# Fitting a nanobody to a helix-and-strand site on a monooxygenase

How do you cover a patch of hydrophobic side chains when it is ringed by charges of both signs? That is the problem at this site on an antibiotic biosynthesis monooxygenase from Methylobacterium. A binder has to bury leucine and phenylalanine surface while giving the nearby acidic and basic groups either a partner or access to water.

Target sequence: MTRQPASPSDRASAAGAHRGPTHGLVVTLEAKNGQQEQVAQTLHAAFTTAIREGGTVTWYAYRISETRFGIFDTFFDEDARKSHLDGEVGRLLSRIGEEILVGPPDFRAISILASKI

Starting nanobody: QVQLQESGGGLVQPGGSLRLSCAASGFTLGSYGMSWVRQAPGEGREWVSGISGQLGDTDYADSVKGRFTIARDNVKNTLYLLMDSLKSDDTAVYYCAKHPGPGIGRSLDGFDSWGQGTQVTVSS

All structures and binding effects here come from computation rather than experiment. Residues are numbered sequentially along each chain, not by an antibody scheme.

At the start, the binder's CDR1 hydrogen-bonds to target E98 through Y32, and CDR2 lays L55 along the target strand from F107 to A109. CDR3 rests P100 against target R91 and P102 against target G90 and F107. Each step makes one swap in the current lead, meaning the best design so far.

## Step 1: G to D at position 101

Binder G101, between the CDR3 prolines, only brushes target G90, R91 and S94. With aspartate there, the nanobody is expected to be a weaker binder, so glycine stays. The variant cannot be placed reliably on the target, leaving no new contacts to inspect. A side chain may crowd the helix or disturb the shape of the loop.

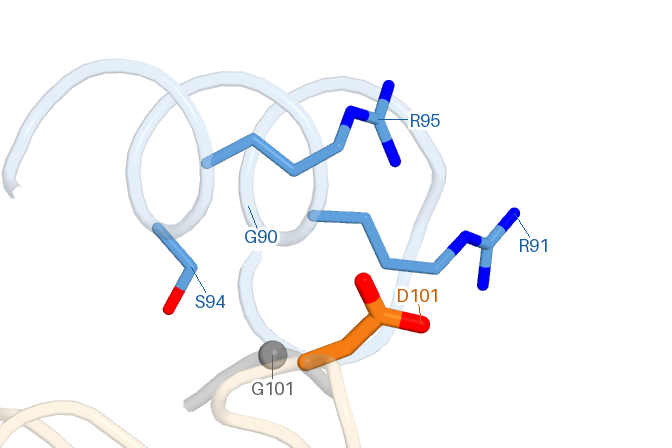
G to D at position 101, with the old residue in gray, the new one in orange, and target G90, R91, S94 and R95 in blue. Each close-up shows one of several predicted models, with close polar atoms joined by dashes; the text counts only contacts that most of the models share.

## Step 2: G to A at position 103

The backbone of binder G103, in CDR3, hydrogen-bonds to the backbone of target L85. Adding a methyl group gives a weaker predicted binder, and the swap is dropped. No dependable complex emerges. Backbone pairing needs a close approach and suitable torsion angles, and even alanine might interfere with either.

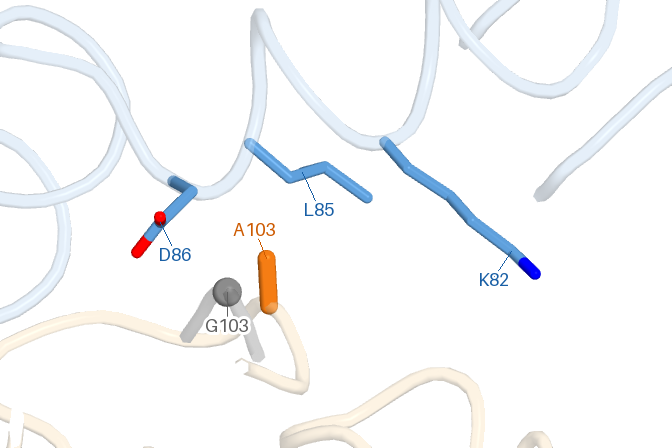
G to A at position 103, beside target K82, L85 and D86.

## Step 3: G to Y at position 105

Further along CDR3, G105 uses its backbone to hydrogen-bond to target D86. The tyrosine version is expected to bind more weakly than the current lead and is set aside. Its position on the target is uncertain, but a bulky ring could plausibly shift the turn that faces D86.

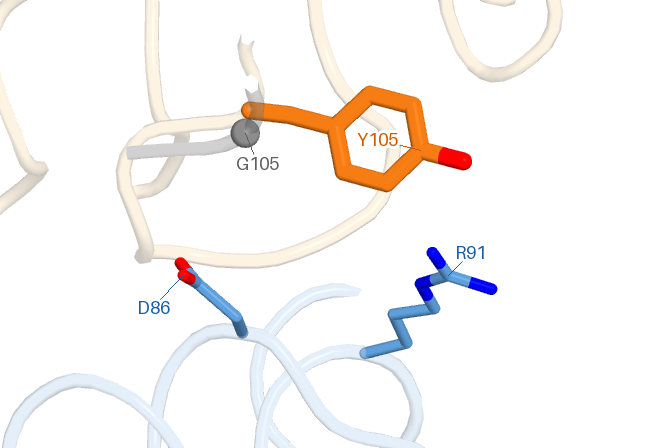
G to Y at position 105, with target D86 and R91.

## Step 4: Q to I at position 54

In CDR2, Q54 hydrogen-bonds to the backbone of target P105 and lies against target F107. Isoleucine is expected to make a weaker binder, so glutamine remains. The modelling settles on no clear arrangement. Isoleucine's side chain cannot form hydrogen bonds, which suggests that hydrophobic contact alone is not enough here.

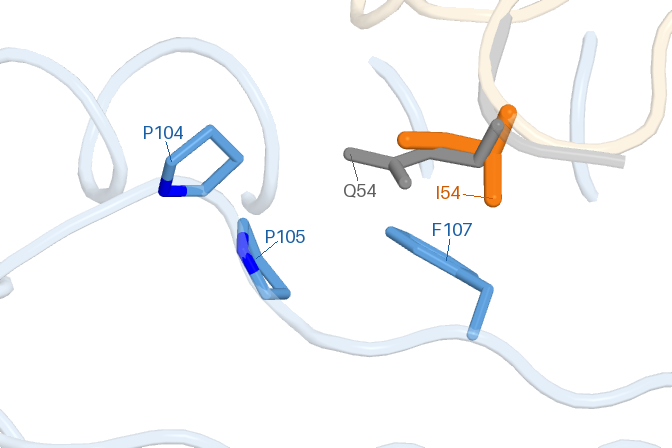
Q to I at position 54, near target P104, P105 and F107.

## Step 5: G to K at position 103

This swap puts a long, positive side chain on binder G103, the backbone partner of target L85. The prediction is a weaker binder, and the starting design remains the current lead. Lysine could in principle pair with target D86, but there is no trustworthy structure to support that. Since alanine also loses, giving up glycine is the likelier problem.

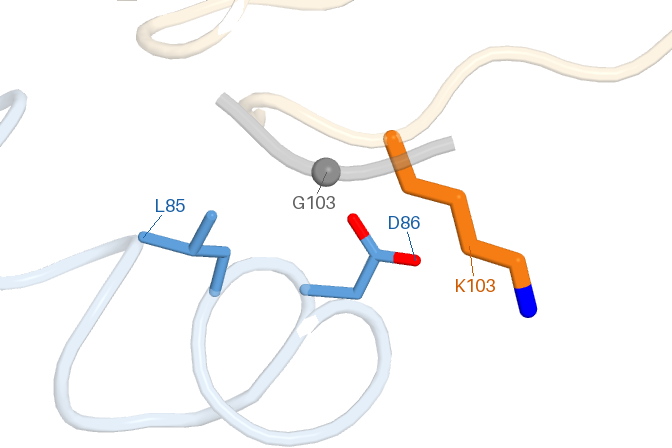
G to K at position 103, alongside target L85 and D86.

## Step 6: T to W at position 58

Binder T58, in CDR2, makes only glancing contact with target K82. With tryptophan, weaker binding is expected, and threonine is kept. The bound geometry is unresolved, and the contacts do not explain the loss.

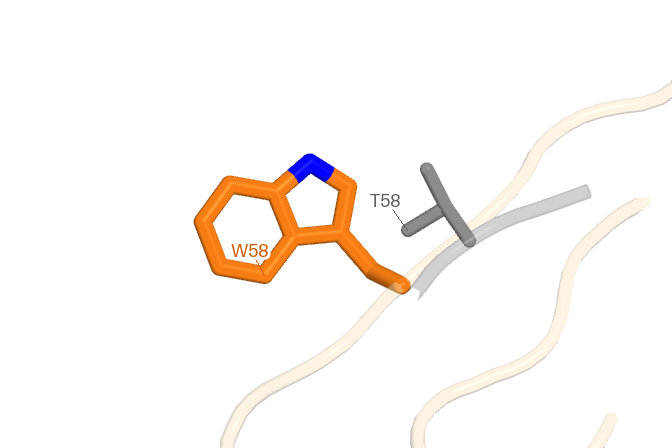
T to W at position 58, with no target residue near enough to draw.

## Step 7: S to M at position 31

S31 in CDR1 just grazes target S94 and P104. The methionine variant is expected to be a stronger binder and becomes the current lead.

M31 nestles against target G97, E98, G103 and P104, while its backbone hydrogen-bonds to target S94. Elsewhere, the backbone of binder T28 gains a hydrogen bond to target E98, and binder Q54 trades its bond to target P105 for one to D106. Binder D57 also no longer sits close to the like charge of target E78. Methionine's flexible, nonpolar chain probably fills space between helix and loop that serine cannot reach, though the wider adjustments may contribute.

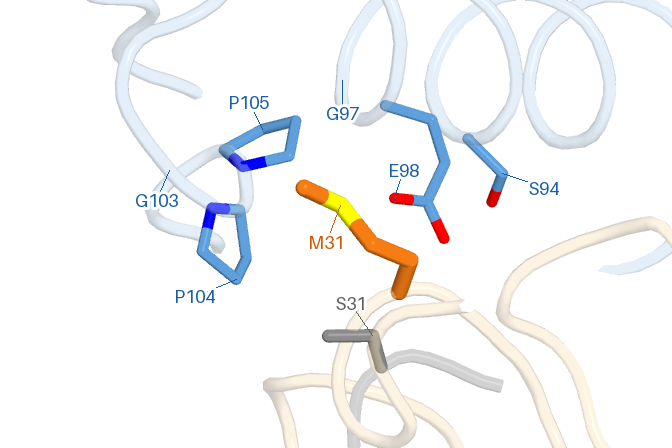
S to M at position 31, among target S94, G97, E98, G103 and P104.

## Step 8: H to R at position 99

Binder H99, near the start of CDR3, hydrogen-bonds to target D86. Arginine yields a stronger predicted binder, so the current lead now carries M31 and R99.

The contact with D86 becomes a salt bridge. Binder P102 also gains contact with target L85, while M31 loses touch with target G103. Histidine is mostly uncharged at neutral pH, so arginine's persistent positive charge likely suits this carboxylate better.

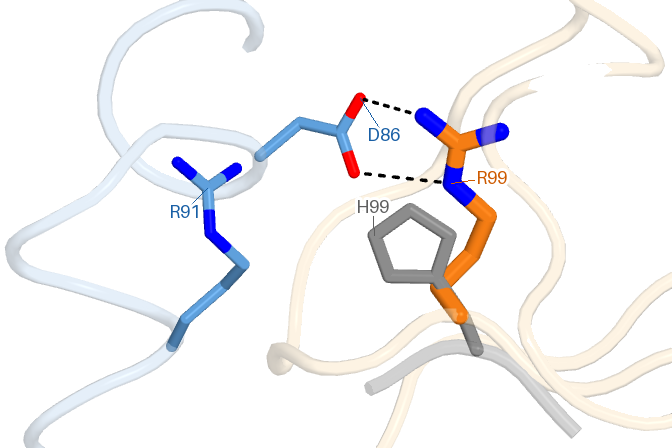
H to R at position 99, with target D86 and R91.

## Step 9: G to Y at position 101

An aromatic ring replaces binder G101, which skims target G90, R91 and S94. This design is expected to be a much weaker binder and is discarded. It has no well-defined placement. The light contact of glycine may reflect a tight space over the helix, with little room for a ring.

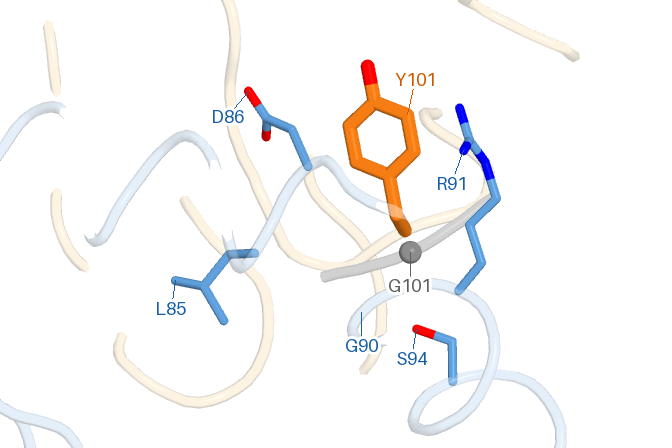
G to Y at position 101, near target L85, D86, G90, R91 and S94.

## Step 10: G to S at position 103

Serine adds a small polar side chain where binder G103 pairs with the backbone of target L85. Predicted binding falls sharply, and the current lead is unchanged. The new contacts cannot be read with confidence. Alanine, lysine and serine differ chemically yet all lose, pointing to a need for glycine's small size or backbone freedom.

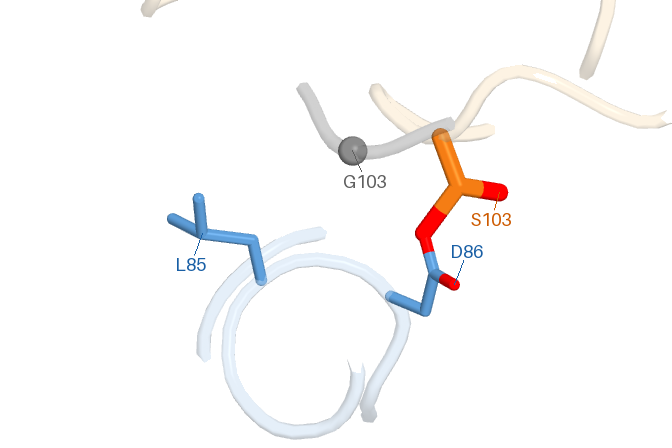
G to S at position 103, next to target L85 and D86.

## Step 11: G to R at position 101

Here arginine takes the place of binder G101 and its faint contacts with target G90, R91 and S94. A far weaker binder is expected, so the swap goes no further. No convincing binding mode appears. Repulsion from target R91 is conceivable, but it would not explain the aspartate and tyrosine results, whereas crowding or loop distortion would.

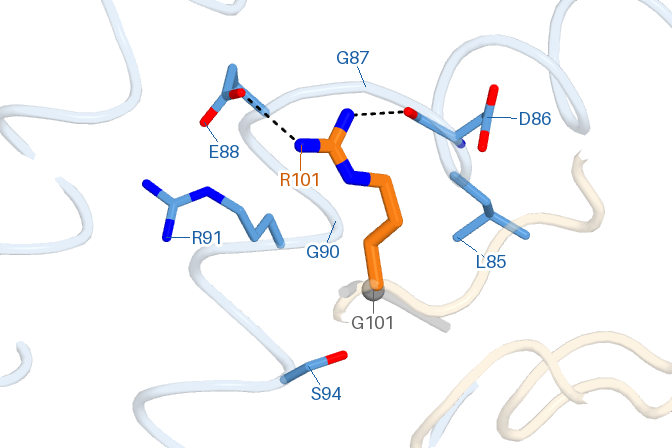
G to R at position 101, with target residues including D86, E88, G90, R91 and S94.

## Step 12: M to S at position 31

This swap restores the original serine while keeping R99. In the current lead, M31 touches target G97, E98 and P104 and makes a backbone hydrogen bond to target S94. The reversion is expected to be a weaker binder, so methionine stays.

Serine again scarcely reaches S94 and P104. Binder T28 loses its hydrogen bonds to target E98, binder P102 loses target L85, and binder D57 returns to the vicinity of target E78. This supports the idea that methionine helps seat the whole interface.

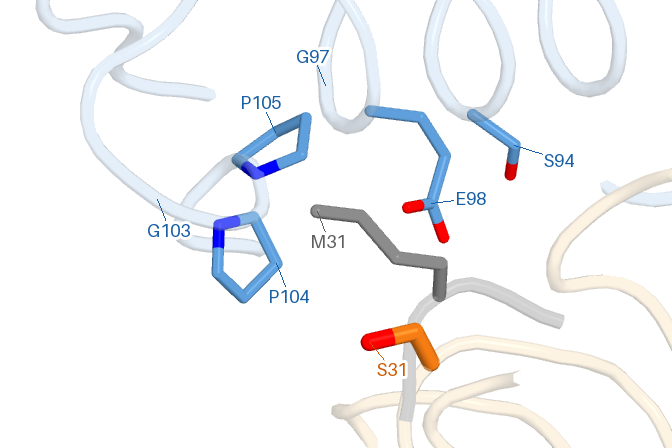
M to S at position 31, facing target S94, G97, E98 and P104.

## Step 13: G to L at position 101

Leucine brings a branched, nonpolar side chain to binder G101, where contact with target G90, R91 and S94 is minimal. The result is a much weaker predicted binder, and glycine is retained. The complex is again too uncertain to interpret. With acidic, aromatic, basic and aliphatic replacements all losing, the constraint looks geometric.

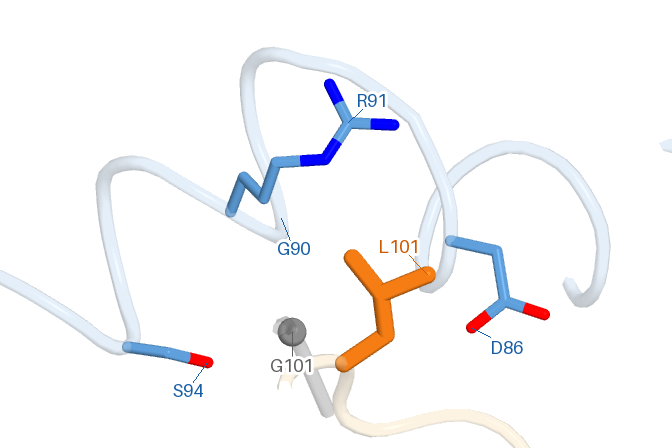
G to L at position 101, beside target D86, G90, R91 and S94.

## Step 14: F to H at position 27

F27 in CDR1 makes only marginal contact with target E98. With histidine, the nanobody is expected to bind about as well as before, and the current lead keeps phenylalanine.

H27 leans against E98 and hydrogen-bonds to it, and binder M31 regains contact with target G103. However, binder T28 loses its side-chain hydrogen bond to E98. The glutamate seems to have exchanged partners, which could explain the lack of a net gain.

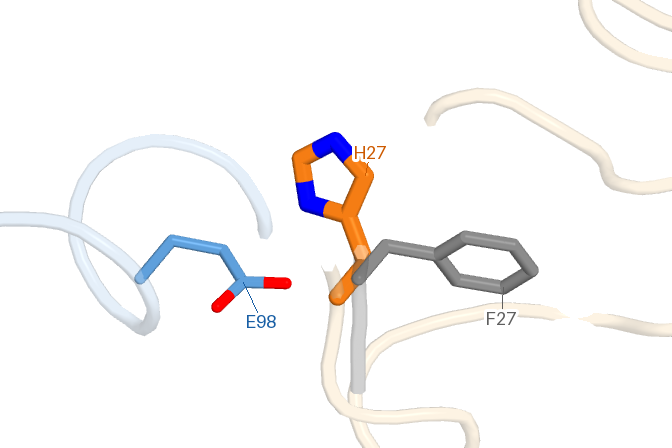
F to H at position 27, with target E98.

## Step 15: D to Y at position 57

D57 in CDR2 has no lasting contact with the target in the current lead. Tyrosine is expected to make a stronger binder, and the swap is kept.

Y57 hydrogen-bonds to target R81 and lies against target K82 and L85. Binder Q54 recovers its bond to the backbone of target P105, and binder L55 picks up contact with target A109. Tyrosine probably suits this mixed surface because its ring covers nonpolar atoms while its hydroxyl offers a polar partner. Removing a negative charge from the region of target E78 may also help.

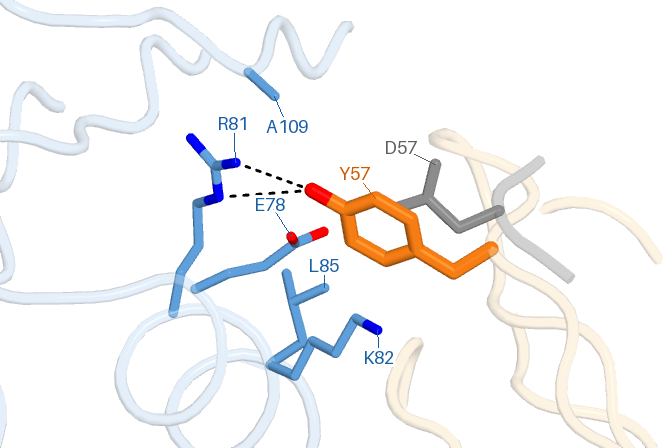
D to Y at position 57, among target E78, R81, K82, L85 and A109.

## The resulting design

The best design overall combines S to M at position 31, H to R at position 99 and D to Y at position 57. It is expected to be a far stronger binder than the starting nanobody, and its interface is predicted with confidence.

Final sequence: QVQLQESGGGLVQPGGSLRLSCAASGFTLGMYGMSWVRQAPGEGREWVSGISGQLGYTDYADSVKGRFTIARDNVKNTLYLLMDSLKSDDTAVYYCAKRPGPGIGRSLDGFDSWGQGTQVTVSS

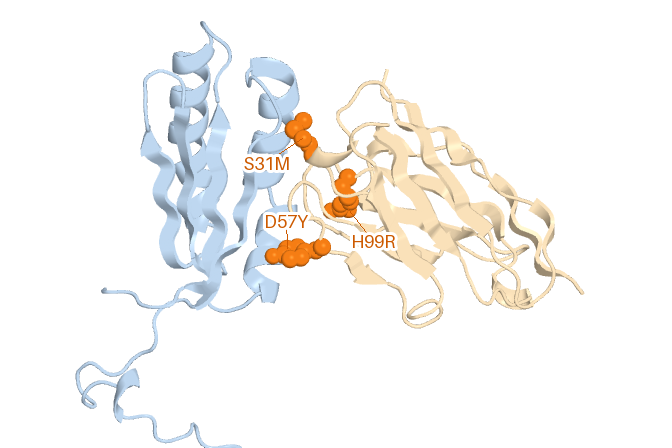
The whole final complex, with the target in pale blue, the binder in pale orange and the changed side chains M31, Y57 and R99 as orange spheres.

## What this target wants from a binder

In CDR1, the predictions favor a long, flexible, nonpolar side chain at position 31, between the target's helix and P104, with T28 and Y32 hydrogen-bonding to target E98. In CDR2, they favor a polar glutamine at 54 for the target backbone, leucine at 55 along the strand, and a hydrogen-bonding aromatic at 57 against target R81, K82 and L85. In CDR3, they favor a positive charge at 99 opposite target D86, followed by a compact loop whose prolines cover target L85, G90, R91 and F107. The roles of binder T28, Y32, L55 and the prolines rest on modelled contacts alone, since none is swapped.

The predictions argue most strongly against replacing binder glycines 101 and 103, where every alternative tried loses. They also disfavor tyrosine at 105, isoleucine at 54 and tryptophan at 58. Light contact alone does not mark room to grow: the modelled gains come from extending side chains at 31 and 57 and matching charge at 99, while leaving the CDR3 glycines intact.